# A nanobody on the helical face of a hemerythrin-like protein

The starting design was a nanobody that lay across a helical surface of a hemerythrin-like domain-containing protein from Ignavibacteriota, holding it mainly through CDR2 and CDR3. All structures and outcomes here were model predictions, and experiments might show something different.

Target sequence: MQFLEWNDTYNIGVKEIDNQHRGLFDIISKLFTSRMVEPDGKYFFLTLNKFAEYAQVHFSTEERYMQEAQYPKFEEHQREHNLFIAQVLQYVREVQNKKPDIENKTLVFLKEWYLAHILGTDRDLEIFFKTKGFK

Starting nanobody: DVQLVESGGGLVQAGGSLGLSCAASGTISRILAMGWYRQAPGKQREMVATSFGGGRTLYADSAKGRFTISRDNAKNTVYLQMNSLKPEDTAVYYCNYLALDPDERAGDYWGQGTQVTVSS

The two are predicted to dock like this:
Amino acid sequence: MQFLEWNDTYNIGVKEIDNQHRGLFDIISKLFTSRMVEPDGKYFFLTLNKFAEYAQVHFSTEERYMQEAQYPKFEEHQREHNLFIAQVLQYVREVQNKKPDIENKTLVFLKEWYLAHILGTDRDLEIFFKTKGFK
Amino acid sequence: DVQLVESGGGLVQAGGSLGLSCAASGTISRILAMGWYRQAPGKQREMVATSFGGGRTLYADSAKGRFTISRDNAKNTVYLQMNSLKPEDTAVYYCNYLALDPDERAGDYWGQGTQVTVSS
Repeated sequence: MQFLEWNDTYNIGVKEIDNQHRGLFDIISKLFTSRMVEPDGKYFFLTLNKFAEYAQVHFSTEERYMQEAQYPKFEEHQREHNLFIAQVLQYVREVQNKKPDIENKTLVFLKEWYLAHILGTDRDLEIFFKTKGFK
Repeated sequence: DVQLVESGGGLVQAGGSLGLSCAASGTISRILAMGWYRQAPGKQREMVATSFGGGRTLYADSAKGRFTISRDNAKNTVYLQMNSLKPEDTAVYYCNYLALDPDERAGDYWGQGTQVTVSS
């Protein structure tokens, strides 16, 4: 049983974005399982850095679509992306510094944010993109 | 080893401007973030501005609208343009790079700091 189960209702109907949402999902699942494979935390840490890099690529993709479509909530959505990345990088620092229980805190944060973003903020984007005919 | 070198600090009148720069010496493989922090006497070090990949930036509320962070990835250099300076901006300013070295170990690198003093 996976830590996080994929659901097709997570798709917003833009293929490039949907593929990247699946990619983020896969990396979060890998972060969860990494703790069983390597107890000293090095693999978790490297995977978290890869997650942070992939998330930035994904946010840039979403933002490009938003700008092309003249999405009225672009600045609000971009701010949510920037705050998330800043928090992830703070977790990177704390994992490097071996703060107690930080891997669990990181996983809970990523799971909760991912679901809230997909099911919340990106739903507004899905509705808007349908009015513009984006696929 | 990586060393960070800040420059551009000094004394300036309130309302004035200063530009800070920070260059990395040595080899840095992958840079996750470059940023500026400051510490006034008796206070904790605080984030002023951070530059992420893809042109993303985050500013402290006290800096927003007055300060601009930028970076030159080819030179591994981060800049902070500070406008409309206030006496409250007086602090030692530190640059920070969060990066992986060639052996994929995280590096949280800090400069020695540069003093910025804003007189009333």

Residues are numbered sequentially along each chain, without an antibody numbering scheme. At the centre of the interface, the binder's Phe52 rested on target Ile85, Ala86 and Leu89, and its Leu98 on target Leu89, Val92 and Arg93. Binder Leu58 covered target Leu83, while binder Leu100 and Ala106 reached target Phe45. Salt bridges surrounded these nonpolar contacts, joining binder Arg30, Arg56 and Asp108 to target Glu53, Glu63 and Arg93, respectively.

Each variant was built on the best design so far, called the reference, and compared with it. Every replacement named below was in the binder.

## CDR1 and CDR3 around target Leu89 and Arg93

The first variant combined Leu98Ala with Asp108Ser, and its predicted interface was far worse than that of the starting design. No reliable pose emerged. Alanine is too short to cover the patch that the leucine had occupied, and serine lacks the charge that had paired with target Arg93. Either loss could have been responsible.

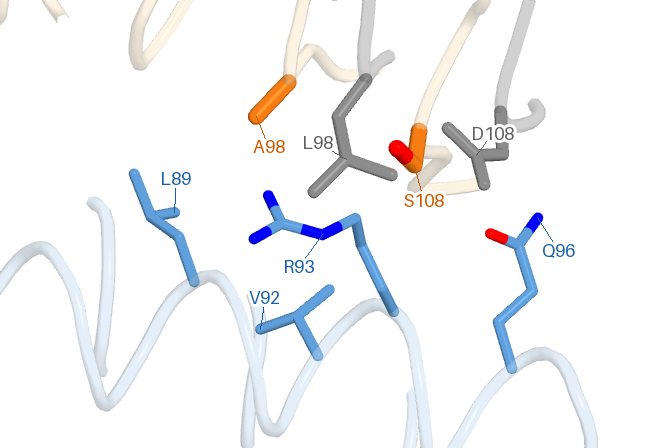
Leu98Ala and Asp108Ser beside target Leu89, Val92 and Arg93, with old side chains in gray, new ones in orange and target residues in blue. Only one of the repeated predictions is pictured each time, with dashes for its possible hydrogen bonds; only those that persist from model to model count as bonds in the text.

Leu32Gln with Leu98Pro gave what was predicted to be a much poorer binder, again without a convincing placement. Leu32, in CDR1, had only grazed target Asn49, Leu89 and Val92. Proline at binder position 98 would offer less reach than leucine and could distort CDR3, but its effect could not be separated from that of the glutamine.

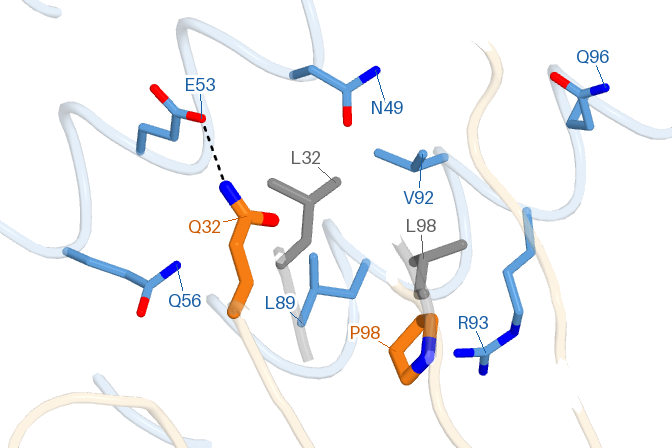
Leu32Gln and Leu98Pro near target Asn49, Glu53, Leu89, Val92 and Arg93.

In the variant carrying Arg30Lys and Asp108Glu, the modelled interaction was preserved. Both replacements kept their charge and their partner: the lysine paired with target Glu53, and the glutamate paired with target Arg93 while also lying against it. Binder Leu100 lost its packing on target Asn49. These salt bridges seemed to tolerate a change of length, but with no overall gain the reference stayed as it was.

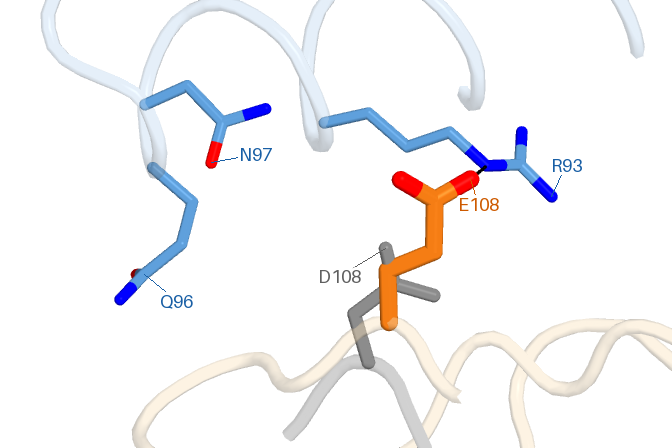
Asp108Glu beside target Arg93, Gln96 and Asn97.

The interface of Leu32Asp with Asp108Thr was predicted to be far worse than that of the reference, and the binder could not be positioned with confidence. Threonine removed the negative charge facing target Arg93, while aspartate introduced one near target Glu53 and the nonpolar Leu89. Both were plausible liabilities.

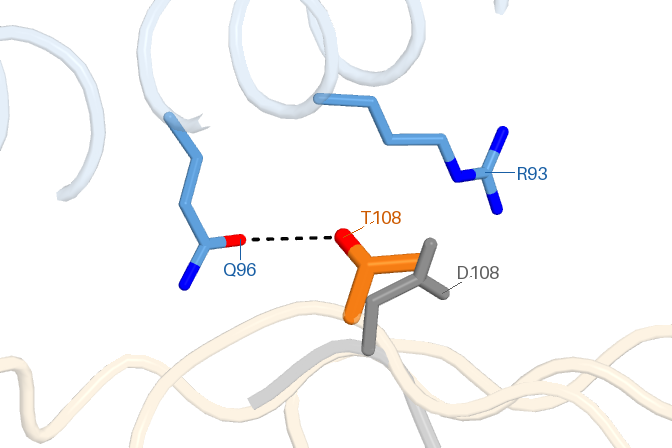
Asp108Thr beside target Arg93 and Gln96.

Leu98Asn, made alone, was expected to weaken binding. Where leucine had packed against target Leu89, Val92 and Arg93, asparagine merely brushed those residues and Asn49. Hydrogen bonds appeared elsewhere, a backbone bond between binder Leu32 and target Gln56 and another between binder Tyr37 and target Arg93, but they did not compensate. Since the two side chains are similar in size, the result suggested that this site needed a nonpolar surface.

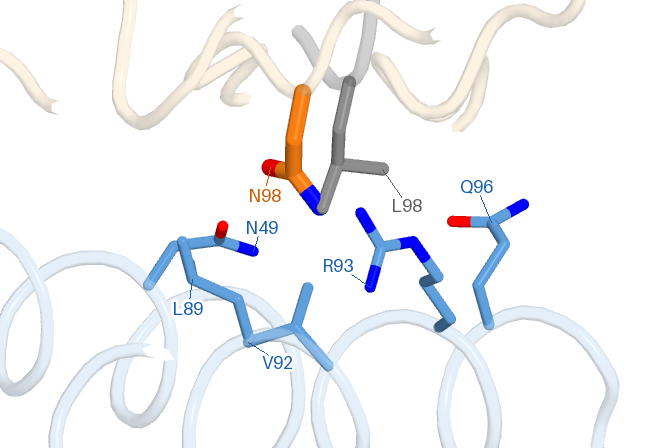
Leu98Asn among target Asn49, Leu89, Val92, Arg93 and Gln96.

With Leu32Lys and Glu104Asp, the computed interaction was strengthened. The lysine turned a marginal contact into a salt bridge with target Glu53, and the shorter acid in CDR3 settled against target Leu46, which the glutamate had hardly reached. In CDR2, Arg56 gained packing on target Ile85 and Tyr59 a backbone hydrogen bond to target Arg79. The new charge pair was an attractive explanation, although neither replacement was tested alone. Both were carried forward in the new reference.

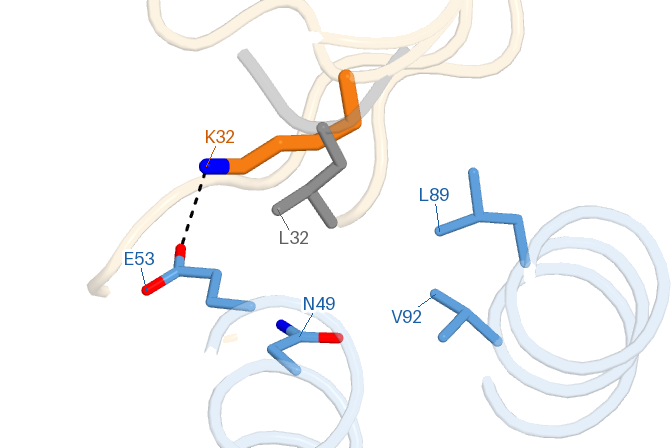
Leu32Lys near target Asn49, Glu53, Leu89 and Val92.

## CDR3 from position 98 to the loop tip

Asp101Ala produced a modelled interface that was likely worse than that of this reference. Neither the aspartate nor the alanine kept a steady contact with the target, so the contacts did not explain the decline. An effect on the shape of the loop was possible but was not shown.

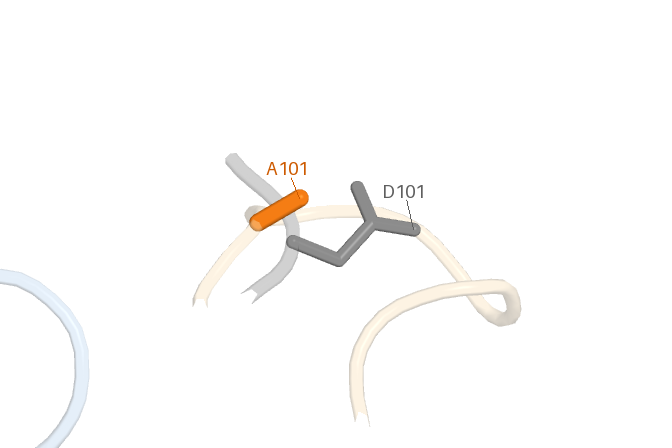
Asp101Ala, with no target residue near enough to be drawn.

Leu98Phe was predicted to be a better binder. In the reference the leucine now packed only on target Leu89, whereas the phenylalanine spanned Leu89, Val92 and Arg93. A broad ring suits such a site, since it can cover both branched side chains and the aliphatic stem of the arginine.

The tip of CDR3 also engaged differently. Binder Asp101 made a backbone hydrogen bond to target Asn49, Pro102 leaned on target Lys50, and Asp103 formed a salt bridge with that lysine, although Asp104 left target Leu46. This single replacement accounted for the predicted gain, whether directly or through the loop, and the variant became the reference.

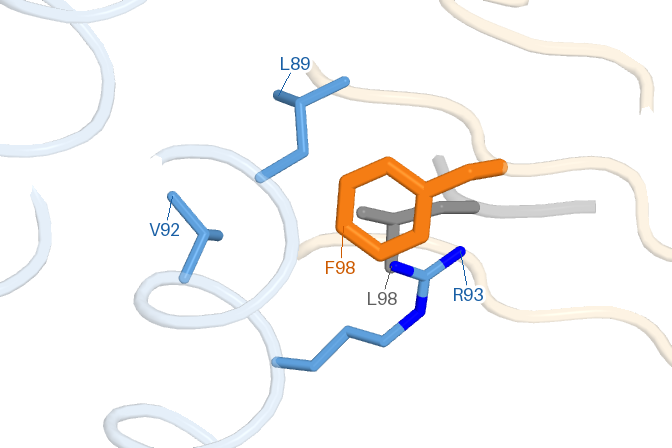
Leu98Phe against target Leu89, Val92 and Arg93.

In the Asp101Ser variant, the predicted interaction was essentially unchanged, and the reference was retained. Serine made no lasting contact with the target. The backbone hydrogen bonds from binder positions 101 and 104 to target Asn49 disappeared, as did the contacts of binder Pro102 and Asp103 with target Lys50, so this arrangement of the tip appeared dispensable. Serine and aspartate can both stabilize turns through hydrogen bonds that alanine's side chain cannot make, though alanine had been tried on a different reference.

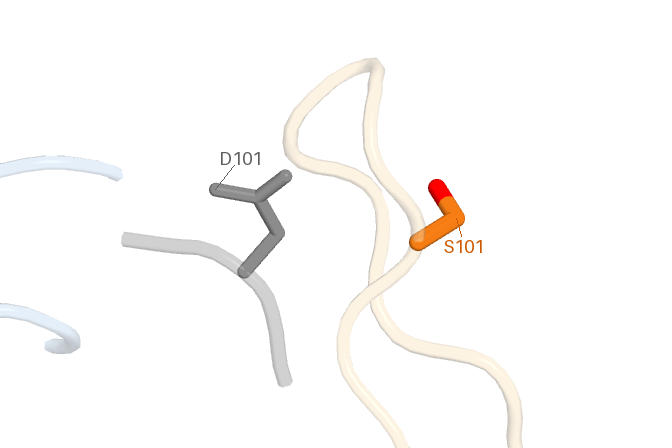
Asp101Ser, with the old binder laid onto the new pose and no target residue close enough to show.

The computed interface for Asp103Ile fell below that of the reference. Isoleucine could not replace the salt bridge to target Lys50 and found no stable partner, and binder residues 101, 102 and 104 lost their contacts with target Asn49 and Lys50. Those same contacts had gone without penalty in Asp101Ser, so their loss was an incomplete explanation. A branched, nonpolar residue may simply have suited this polar loop poorly.

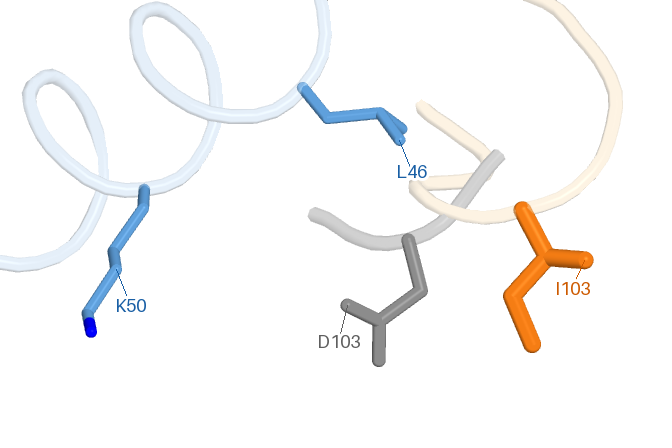
Asp103Ile near target Leu46 and Lys50.

## CDR2 and CDR3 along the helix from target Arg79 to Arg93

Leu58Tyr, in CDR2, was expected to bind less well. The tyrosine kept the leucine's packing on target Asn82 and Leu83 and added both packing and a hydrogen bond with target Arg79, while binder Met47 came against target Ala86. Across the interface, however, binder residues 101 to 103 let go of target Asn49 and Lys50. The larger ring may have shifted how the nanobody sat. In any case, extra local contacts did not give a better design.

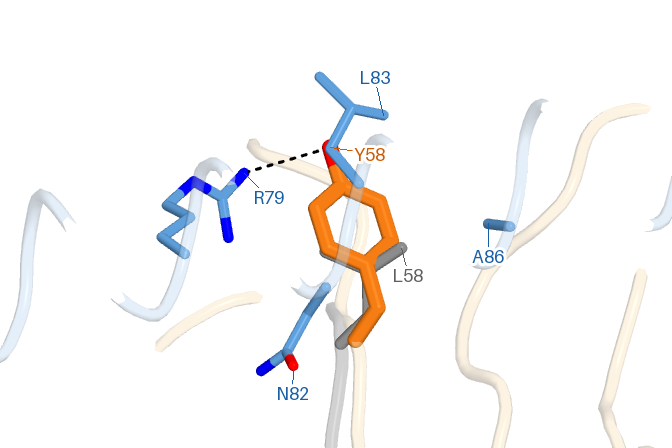
Leu58Tyr beside target Arg79, Asn82, Leu83 and Ala86.

With Phe52Met and Phe98Val together, the modelled interaction was greatly weakened. Methionine retained the contacts with target Ile85, Ala86 and Leu89 and added Asn82, but valine gave up the ring's three-residue patch and only skimmed target Arg93. Binder Lys32 and Leu100 gained packing on target Leu89 and Val92, respectively, while binder Leu58 left target Asn82 and residues 101 and 102 also disengaged. The contacts pointed toward the valine, without clearing the methionine.

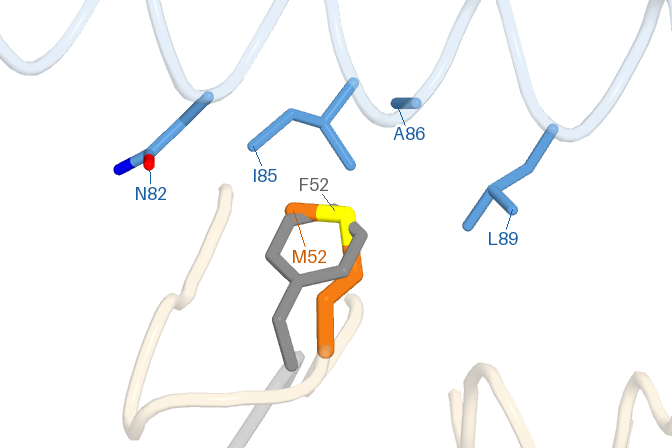
Phe52Met against target Asn82, Ile85, Ala86 and Leu89.

Phe98Asp was predicted to have a far poorer interface than the reference, and it yielded no trustworthy pose. Although target Arg93 offered a positive charge nearby, the site also included target Leu89 and Val92. A small carboxylate would leave them uncovered and be costly to bury, consistent with the earlier result for asparagine.

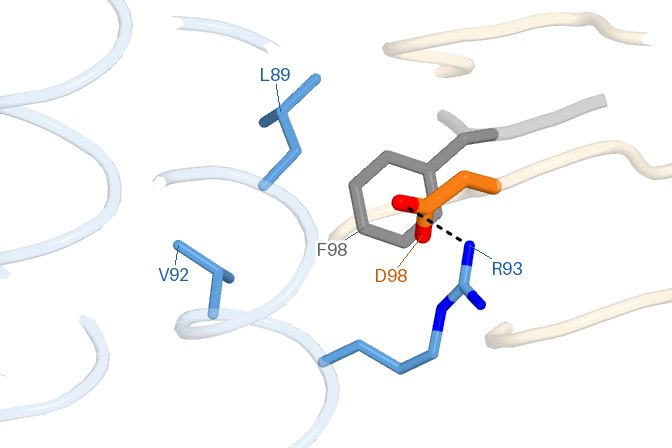
Phe98Asp beside target Leu89, Val92 and Arg93.

Tyr59Arg with Gly107Arg was predicted to improve binding. Arg59 kept the backbone hydrogen bond that the tyrosine had made to target Arg79, and position 107 in CDR3 had no persistent target contact before or after. Binder Asp104 returned to target Leu46, but the hydrogen bond from binder Asn96 to target Arg93 was lost, along with the contacts of binder Asp101 and Pro102. These changes did not explain the gain, and neither arginine could be credited alone. Both were kept in the new reference.

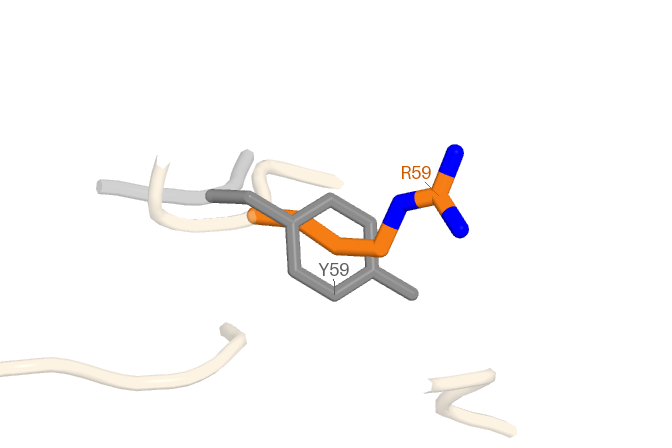
Tyr59Arg, with no target residue within drawing distance.

In the Phe52Asn variant, the computed interaction was sharply weakened, and the nanobody had no well-defined position. The phenylalanine had covered target Ile85, Ala86 and Leu89, none of which offers a side-chain hydrogen bond to an amide. This single replacement suggested that nonpolar packing was needed here, as at binder position 98.

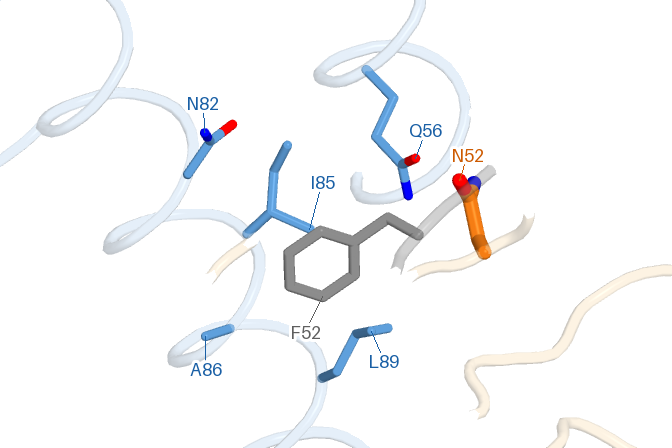
Phe52Asn laid onto the earlier design's pose, near target Gln56, Asn82, Ile85, Ala86 and Leu89.

The modelled interface of Leu58Asn with Asn96Ile was likely much worse than that of the reference, and its docking was uncertain. Leu58 had packed on target Asn82 and Leu83, whereas binder Asn96 had been only in glancing contact with target Arg93. Loss of the leucine's packing was a reasonable suspect, but the isoleucine might also have disturbed the base of CDR3.

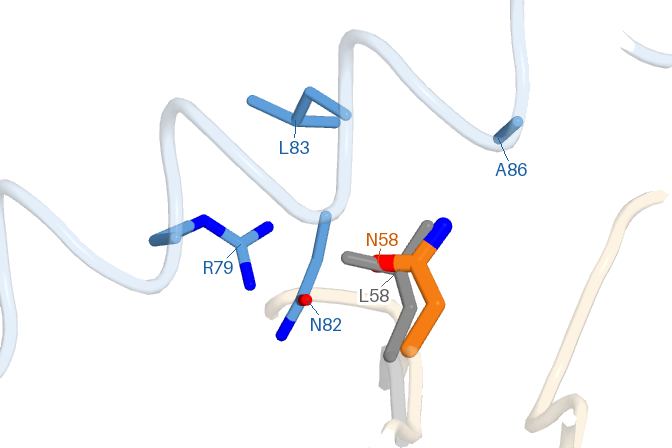
Leu58Asn laid onto the earlier design's pose, near target Arg79, Asn82, Leu83 and Ala86.

Leu58Arg with Asp108Glu was expected to bind far more weakly, and no dependable complex was obtained. The arginine put a positive charge where leucine had met target Asn82 and Leu83, close to target Arg79. The glutamate lengthened a side chain that had both paired with and packed on target Arg93. Because Asp108Glu had been tolerated in an earlier pair, suspicion fell more on the arginine, although that comparison involved a different reference.

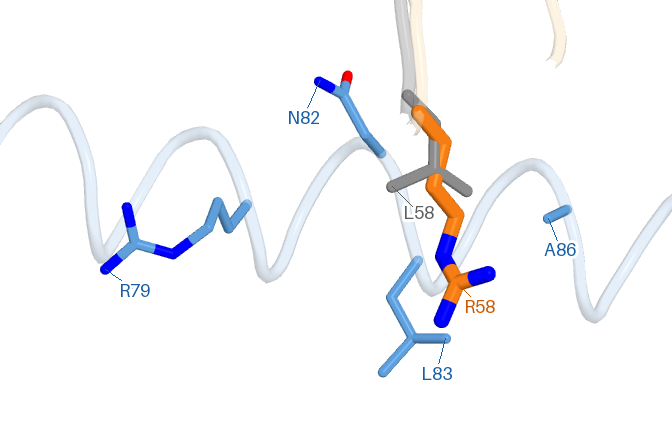
Leu58Arg beside target Arg79, Asn82, Leu83 and Ala86.

## The whole interface

The best design overall carried Leu32Lys, Tyr59Arg, Leu98Phe, Glu104Asp and Gly107Arg. It was predicted to bind far better than the starting nanobody, with a confidently modelled interface.

Final nanobody: DVQLVESGGGLVQAGGSLGLSCAASGTISRIKAMGWYRQAPGKQREMVATSFGGGRTLRADSAKGRFTISRDNAKNTVYLQMNSLKPEDTAVYYCNYFALDPDDRARDYWGQGTQVTVSS

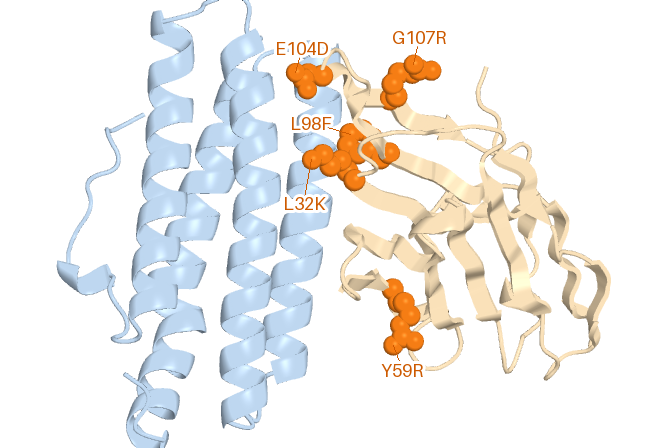
The final complex, with the target in pale blue, the binder in pale orange and the side chains that differ from the start as orange spheres.

The predictions favored a nonpolar centre, with binder Phe52 over target Ile85, Ala86 and Leu89, and binder Phe98 over target Leu89, Val92 and Arg93. Beside them, leucine was the preferred residue among those tried at binder position 58, against target Asn82 and Leu83.

Around that centre, the favored design placed complementary charges: binder Lys32 against target Glu53, Arg56 against target Glu63, Asp61 against target Arg79, and Asp108 against target Arg93. Backbone hydrogen bonds from binder residues 57, 59 and 106 to target Asn82, Arg79 and Gln96 completed the rim. The arginines at binder positions 59 and 107 were favored as a pair, for reasons that remained unclear.

The predictions argued against small or polar side chains at binder position 98, a polar one at 52, and nonpolar replacements for the aspartates at 101 and 103. Removing the acid at 108 also looked risky, although that was only tried alongside other replacements.